# Editing a nanobody against a PIN domain protein

The starting design is a 112-residue nanobody (VHH) that sits against a mostly helical surface of its target, a PIN domain protein from Spirochaetota, using its CDR loops and part of its framework. All structures and binding changes described here are computed predictions, not laboratory observations.

Target sequence: MSFEIESKLLIQEQIKKGYFNLVWSFILDFENEENPYEDIKESVKNWKKISKEFVQPEDVIRIKANELRKKYGFGAKDSLHISCALYSQCDYLLTTDKKMIKKGLSLNHIKILNPIQFVAQMEEENDQ

Starting binder sequence: EVQLVESGGGLVQAGGSLRLSCVASGITLSGDFMAWYRQPPGNERDWVATILGSNTYYADSVKGRFTVSRDNAKNTLYLQMNSLEPEDTATYYCWDFDYDIWGQGTLVTVSS

Modelled complex:
């Protein structure tokens, strides 16, 4: 079993136990709908089921997303993901998109990590 | 040139219905991500409804009364507005995500 799969399962259990709050959004719905693999679609829907908040496409989301596109060079869909996360005051945005993670290093108010990086950081903080 | 043109606005009495259309020219609507917004007189523009893939989303103030839909054959986005209230009075705009463009708007006036 890959470390990434194990990390995702651990994060889900921590959310179910109430240690983390998961925020879902309209853009996450859209991207899952585009996925051609039905077993992956269903796995992703399980994440939605354990979310505590759903972000709708309010105008402030669009305005901030446009700012992110123009000032920081994020792609159109990536800027919506970040905008939704900022709107909900998320501490983290978890993704496997390496380009998004690298560009996100320029942001001050949110950390963009993959699930493995997130788990490693949480374990490091617990060792303090 | 890429343009969005809204139509179907007008004067309607409270409780009435209108259907707005947004026709695109110079592009083929992707149909993936489009939205309706409105700007009440003297106020900021507000989100109304979004169509994104097969999903639709509505502001709380219009949920159950408004329906967004799309006809790809006609390259047209629709907003069906039922049970209209005076608070729905606004200029209605359609917006396309891929091109980040707006129409010029169509005025809806709901009288009591």
């Amino acid at each position: 079993m890959s470390f990434e799969i194990e990390s995702k399962l651990l994060i889900q259990e921590q959310i179910k136990k109430g240690y983390f709050n998961l925020v879902w959004s309209f853009i996450l719905d859209f991207e899952n709908e585009e996925n051609p693999y039905e077993d992956i679609k269903e796995s992703v829907k399980n994440w939605k089921k354990i979310s505590k908040e759903f972000v709708q496409p309010e105008d402030v989301i669009r305005i901030k997303a446009n700012e992110l596109r123009k000032k920081y060079g994020f792609g159109a869909k990536d800027s919506l993901h970040i905008s939704c996360a900022l709107y909900s005051q998320c501490d983290y945005l978890l993704t496997t998109d390496k380009k998004m993670i690298k560009k996100g290093l320029s942001l001050n108010h949110i950390k963009i990590l993959n699930p493995i990086q997130f788990v490693a950081q949480m374990e490091e903080e617990n060792d303090q | 040139e890429v343009q969005l043109v809204e139509s179907g606005g007008g004067l309607v009495q409270a409780g009435g219905s209108l259907r707005l259309s947004c026709v695109a020219s110079g592009i083929t609507l992707s149909g993936d991500f489009m939205a309706w917004y409105r700007q009440p007189p003297g106020n900021e523009r507000d989100w109304v409804a979004t169509i994104l893939g097969s999903n639709t989303y509505y502001a709380d103030s219009v949920k159950g009364r408004f329906t967004v839909s799309r006809d790809n054959a006609k390259n047209t986005l629709y907003l069906q507005m039922n049970s209209l209230e005076p608070e729905d009075t606004a200029t209605y705009y359609c917006w396309d995500f891929d091109y980040d463009i707006w129409g010029q708007g169509t005025l809806v006036t709901v009288s009591s």

Numbering runs sequentially along each chain and does not follow an antibody scheme. In CDR1, the binder's F33 rests against target F26 and L80, while its D32 meets target F30 close to the like charge of target E34. In CDR2, binder T50, L52 and Y57 cover target F26, F30, F54 and P57 between them, and the loop hydrogen-bonds to target D29 and E33. In CDR3, binder W95 lies against target R62, and binder F97 against target A76, K77 and L80. Framework residues Y37, W47 and W102 extend the contact over the target's Q56 to D59 stretch and R62.

## Design 1: Y57W

Does the Y57W variant still hold onto the target as well as the starting design?

Prediction: No, it holds on far less well.

The binder's Y57, in CDR2, lays its ring against target F26, F54 and P57 and hydrogen-bonds to target D29. With tryptophan, no reliable bound arrangement emerges, so there are no new contacts to inspect. The larger ring may not fit, and it lacks tyrosine's hydroxyl. The starting design remains the incumbent, the best so far.

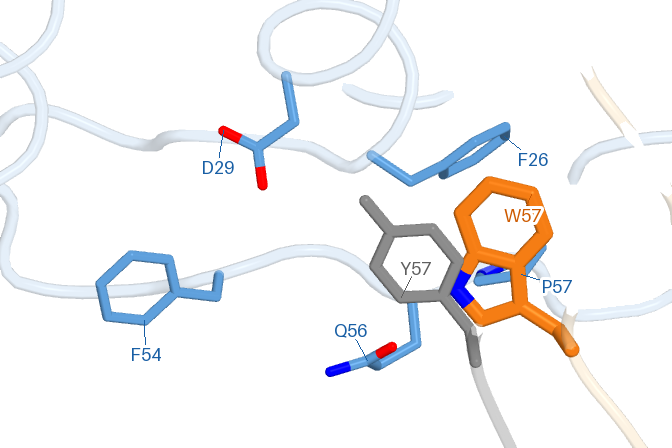
Y57W is shown with the old side chain in gray, the new one in orange, and target F26, D29, F54, Q56 and P57 in blue. The close-ups each come from a single predicted structure, whose polar contacts are dashed; the text goes by what most predictions agree on, which may be fewer bonds.

## Design 2: F97D

Does the F97D variant bind the target more tightly than the incumbent?

Prediction: No; binding is weaker.

Phenylalanine at this CDR3 position leans on target A76, K77 and L80, whereas aspartate only grazes target R69. Elsewhere, binder W47 gains a hydrogen bond to the backbone of target P57, and binder D100 a salt bridge with target R62. These apparently cannot repay the loss of a ring from a largely nonpolar patch.

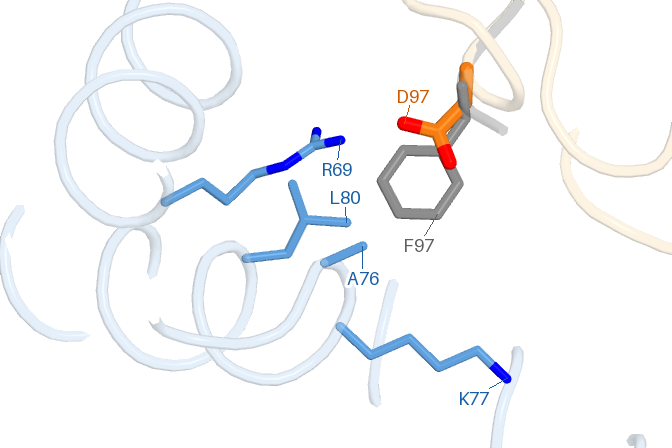
F97D is shown beside target R69, A76, K77 and L80.

## Design 3: S54F

True or false: compared with the incumbent, S54F changes binding very little.

Prediction: False; binding deteriorates.

The binder's S54, in CDR2, hydrogen-bonds to target E33. Phenylalanine cannot make that bond and finds no lasting contact of its own, so the edit seems to give up a polar interaction for nothing in return. Serine stays.

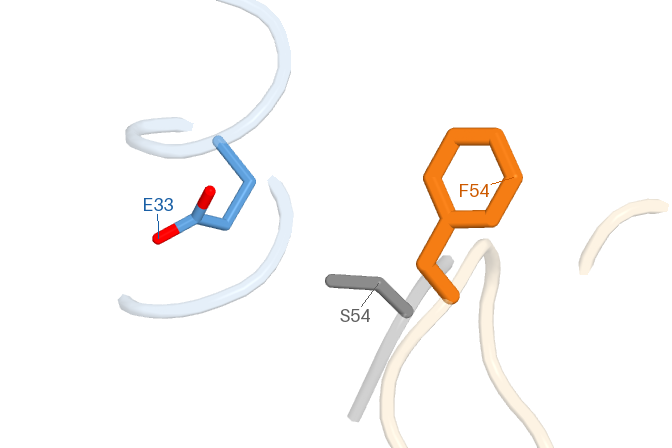
S54F is shown beside target E33.

## Design 4: N55L

How would you describe the impact of N55L on binding?

Prediction: Positive, most likely.

Asparagine at this CDR2 position hardly reaches target D29 and E33. Leucine settles against both and also meets target F30. A nonpolar residue beside acids may seem odd, but their side chains have carbon stems, and these, with the neighbouring phenyl ring, plausibly give leucine a surface to bury. N55L is carried forward in the new incumbent.

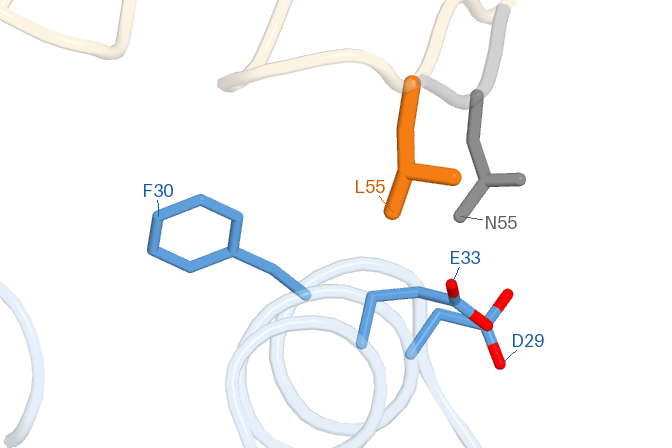
N55L appears with target D29, F30 and E33.

## Design 5: Y58T

Does Y58T compromise recognition of the target?

Prediction: No, recognition is essentially unaffected.

The binder's Y58, in CDR2, only brushes target Q56, and threonine does the same. Although it is next in sequence to the closely engaged binder Y57, this ring appears to contribute little. The edit is not kept.

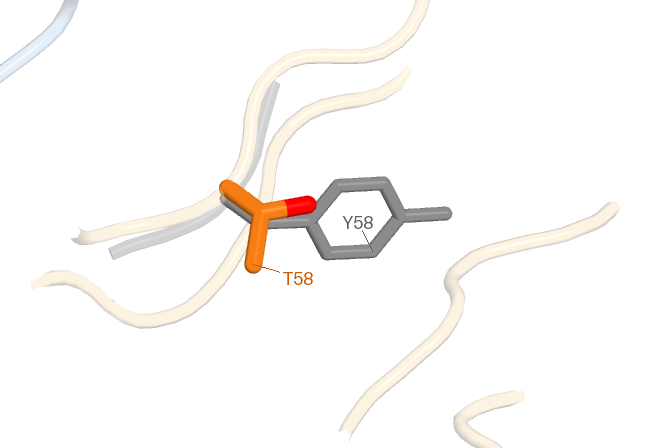
Y58T is shown with no target residue near enough to draw.

## Design 6: L55V

Does the L55V variant still hold onto the target as well as the incumbent?

Prediction: No, it holds on less well.

Binder L55 spans target D29, F30 and E33, while valine keeps only the contact with E33. Both side chains are hydrophobic, but valine is shorter and branches nearer the backbone, which suggests that reach matters here. Leucine stays.

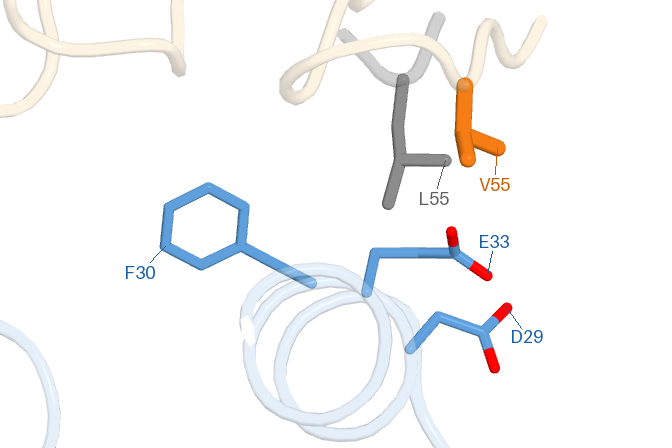
L55V is drawn with target D29, F30 and E33.

## Design 7: L52N

Does the L52N variant bind the target more tightly than the incumbent?

Prediction: No; binding is much weaker.

In CDR2, binder L52 nestles against the rings of target F26 and F30. The asparagine variant cannot be placed on the target with confidence. Since the two side chains are similar in size, polarity is the likely problem: an amide buried against these rings would lose water without gaining good hydrogen-bond partners.

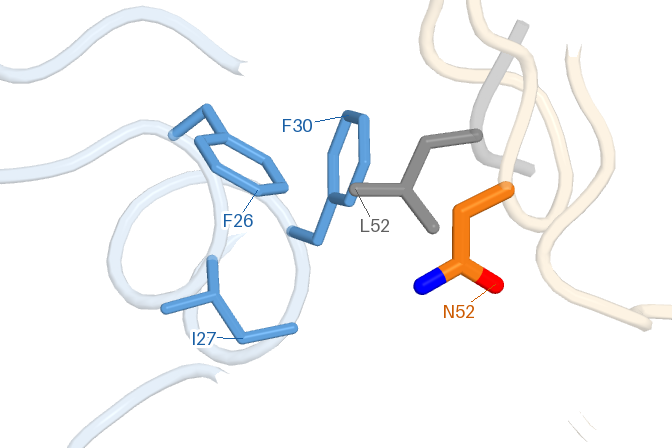
L52N appears beside target F26, I27 and F30.

## Design 8: Y57L

True or false: compared with the incumbent, Y57L changes binding very little.

Prediction: False; binding deteriorates.

Leucine still touches target F26, but gives up tyrosine's contacts with target F54 and P57 and its hydrogen bond to target D29. Nearby, binder L55 also loses touch with target E33. Hydrophobic character alone seems to do only part of the tyrosine's job.

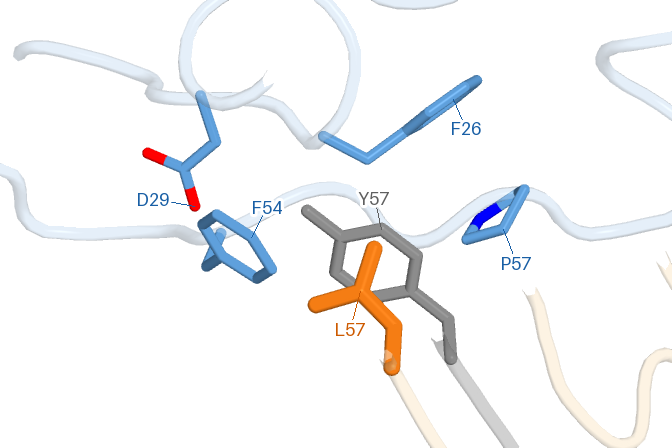
Y57L is shown with target F26, D29, F54 and P57.

## Design 9: Y57D

How would you describe the impact of Y57D on binding?

Prediction: Strongly negative, most likely.

The ring that covers target F26, F54 and P57 is removed, and no dependable complex results. Aspartate would put a negative charge by a nonpolar patch and near target D29, tyrosine's hydrogen-bond partner, so lost packing and repulsion may both contribute.

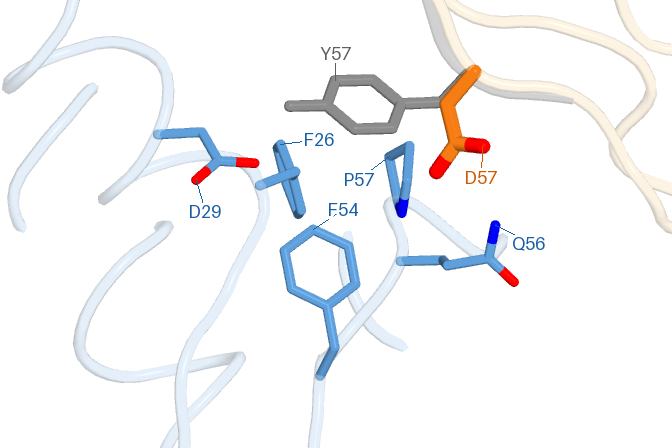
The Y57D variant is laid onto the earlier design's pose, with target F26, D29, F54, Q56 and P57.

## Design 10: Y58L

Does Y58L compromise recognition of the target?

Prediction: No, recognition stays about the same.

Where binder Y58 merely skims target Q56, the leucine variant hydrogen-bonds to it through the binder's backbone. That bond needs no particular side chain and brings no evident gain. Like threonine, leucine points to a tolerant position, and the incumbent is unchanged.

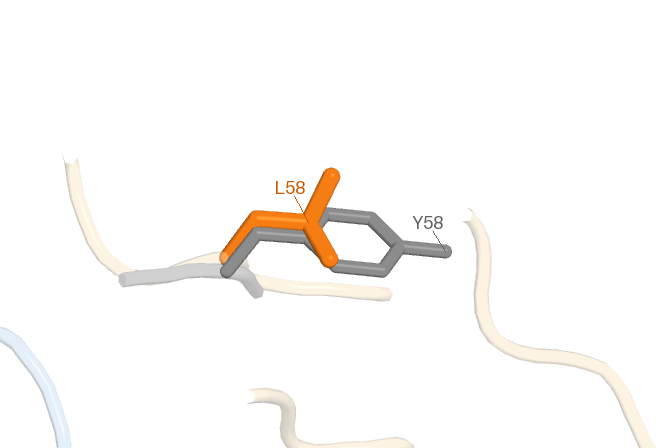
Y58L appears with no target residue close enough to be drawn.

## Design 11: F97Y

Does the F97Y variant still hold onto the target as well as the incumbent?

Prediction: Yes, and far better.

In the incumbent, binder F97 lies against target R69, A76 and L80, and its backbone hydrogen-bonds to R69. Tyrosine keeps all of this, reaches target A65, and adds hydrogen bonds to target R69 and the backbone of target A76. The likely advantage is that the ring preserves the packing while the hydroxyl finds polar partners at its edge. F97Y joins N55L in the new incumbent.

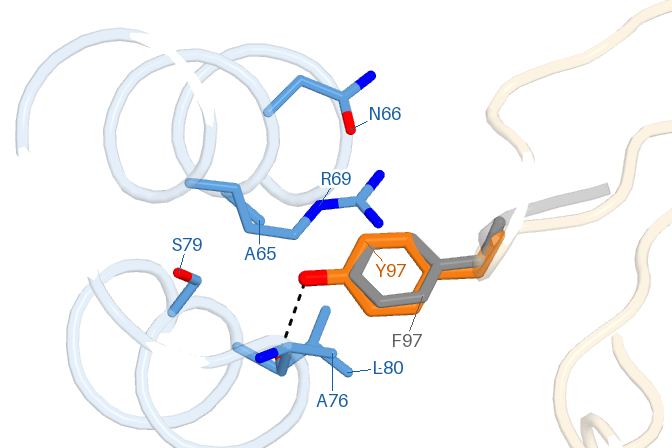
F97Y is shown among target A65, N66, R69, A76, S79 and L80.

## Design 12: Y57D

Made now on the N55L/F97Y background, does Y57D give tighter binding than the incumbent?

Prediction: No; binding is much weaker.

Once again, removing binder Y57, with its ring contacts and its bond to target D29, leaves no trustworthy placement on the target. The improved CDR3 apparently cannot make up for this loss in CDR2.

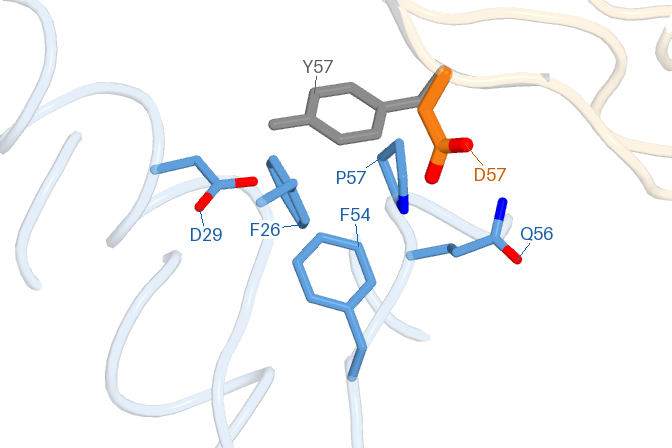
Y57D is overlaid on the earlier design's pose beside target F26, D29, F54, Q56 and P57.

## Design 13: L55T

True or false: compared with the incumbent, L55T changes binding very little.

Prediction: False; binding deteriorates sharply.

Leucine's packing against target D29, F30 and E33 dwindles to a glancing touch on E33. Threonine is short and branched like valine, and polar as well. Asparagine, valine and threonine all miss target F30, which supports the idea that binder position 55 needs nonpolar reach.

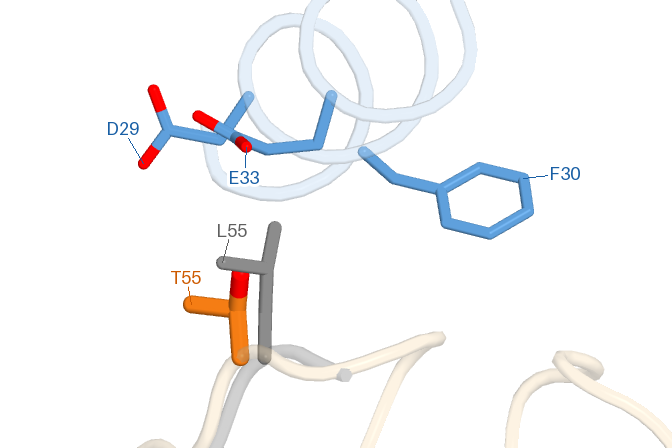
L55T is shown next to target D29, F30 and E33.

## Design 14: Y97L

How would you describe the impact of Y97L on binding?

Prediction: Strongly negative, most likely.

Leucine retains contact with target A76 and L80, but loses target A65 and R69 and all of tyrosine's hydrogen bonds. Elsewhere, binder L55 parts from target F30, the backbone of binder Y58 loses a hydrogen bond to target Q56, and binder D100 loses a salt bridge with target K70. The tyrosine may therefore help to seat the whole binder.

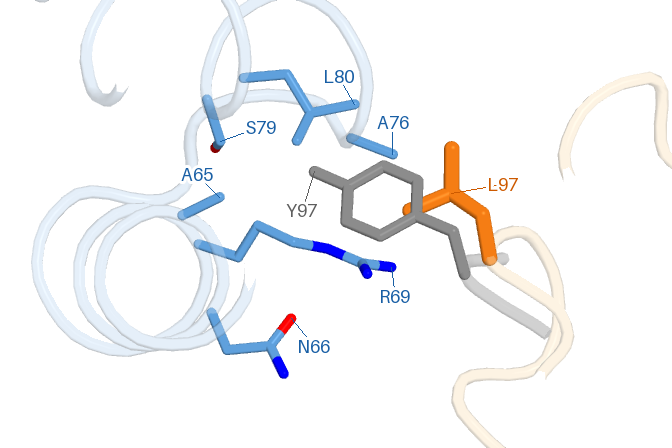
Y97L appears among target A65, N66, R69, A76, S79 and L80.

## Design 15: F33I

Does F33I compromise recognition of the target?

Prediction: Yes, recognition is severely compromised.

The binder's F33, in CDR1, bridges target F26 and L80, which are distant in sequence but close in space. Isoleucine loses the former and scarcely meets the latter. It is hydrophobic too, but probably lacks the length and flat face needed to span them.

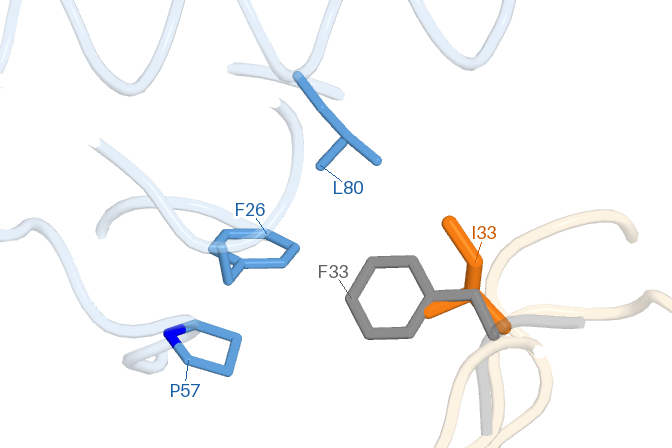
F33I is drawn with target F26, P57 and L80.

## Design 16: Y97V

Does the Y97V variant still hold onto the target as well as the incumbent?

Prediction: No, it holds on far less well.

Of tyrosine's contacts, valine keeps only the bond from its backbone to target R69, and seems too short to reach target A65, A76 or L80. Binder Y58 loses its backbone bond to target Q56, and binder D100 switches its salt bridge from target K70 to R62. That new pairing does not rescue the design.

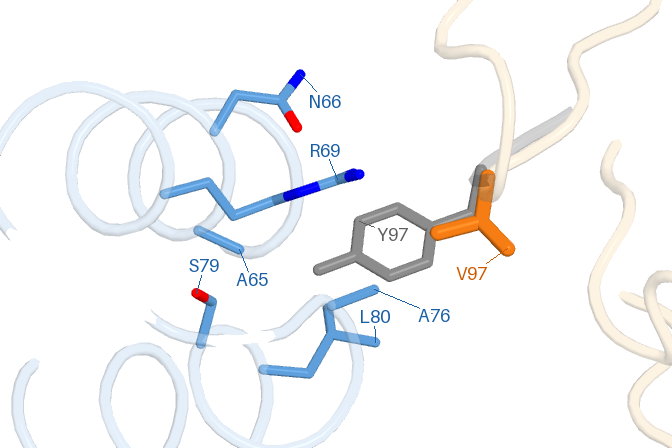
Y97V is shown with target A65, N66, R69, A76, S79 and L80.

## Design 17: D100E

Does the D100E variant bind the target more tightly than the incumbent?

Prediction: No; binding is much weaker.

In CDR3, binder D100 hydrogen-bonds to target N66 and lies against target K70, forming a salt bridge with it. The longer glutamate loses the hydrogen bond, yet touches target N66 and R69 and forms salt bridges with target R69 and K70. These contacts do not explain so large a drop. Aspartate stays.

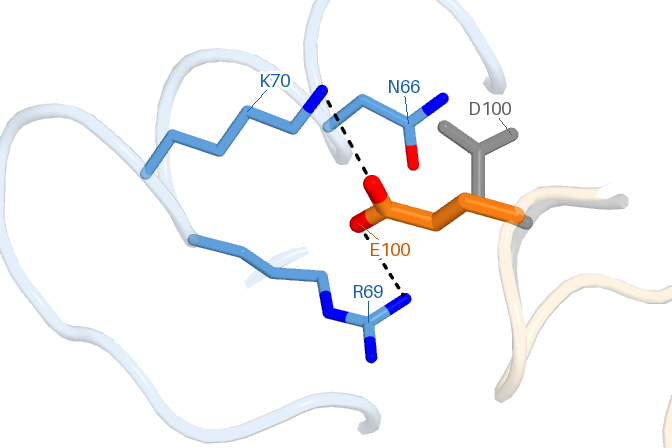
D100E is shown beside target N66, R69 and K70.

## The final design and what this target wants

The best design overall is N55L/F97Y, predicted to bind far better than the start, with moderate confidence in its modelled interface.

Final binder sequence: EVQLVESGGGLVQAGGSLRLSCVASGITLSGDFMAWYRQPPGNERDWVATILGSLTYYADSVKGRFTVSRDNAKNTLYLQMNSLEPEDTATYYCWDYDYDIWGQGTLVTVSS

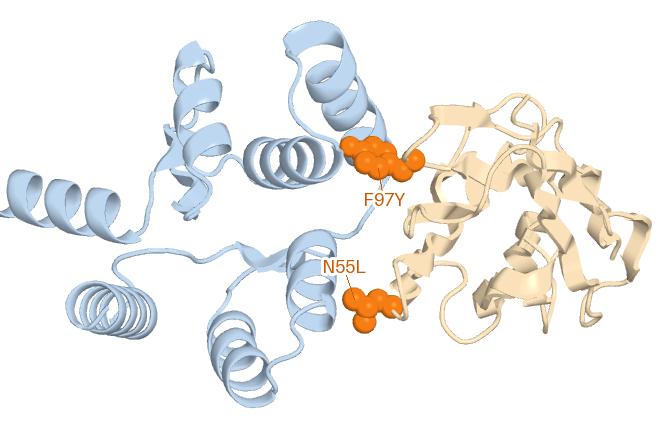
The whole final complex is shown with the target in pale blue, the binder in pale orange, and the side chains that differ from the start as orange spheres.

The predictions favor aromatic side chains at binder positions 33, 57 and 97. Phenylalanine at 33 spans target F26 and L80. Tyrosine suits 57 and 97, probably because each site offers both a surface for the ring and polar partners: target D29 for the former, target R69 and the A76 backbone for the latter. Around target F30, the predictions favor leucines at binder positions 52 and 55, nonpolar and long enough to reach it.

Among the polar contacts, they favor keeping binder S54 by target E33, and binder D100 by target N66 and K70. Binder position 58 tolerates both replacements tried.

The predictions argue against shrinking or charging the key aromatics, enlarging binder Y57 to tryptophan, putting a bulky ring at binder position 54, and making the leucines shorter or polar. Even an edit that keeps the charge and adds a salt bridge, as D100E does, can be predicted to weaken binding greatly.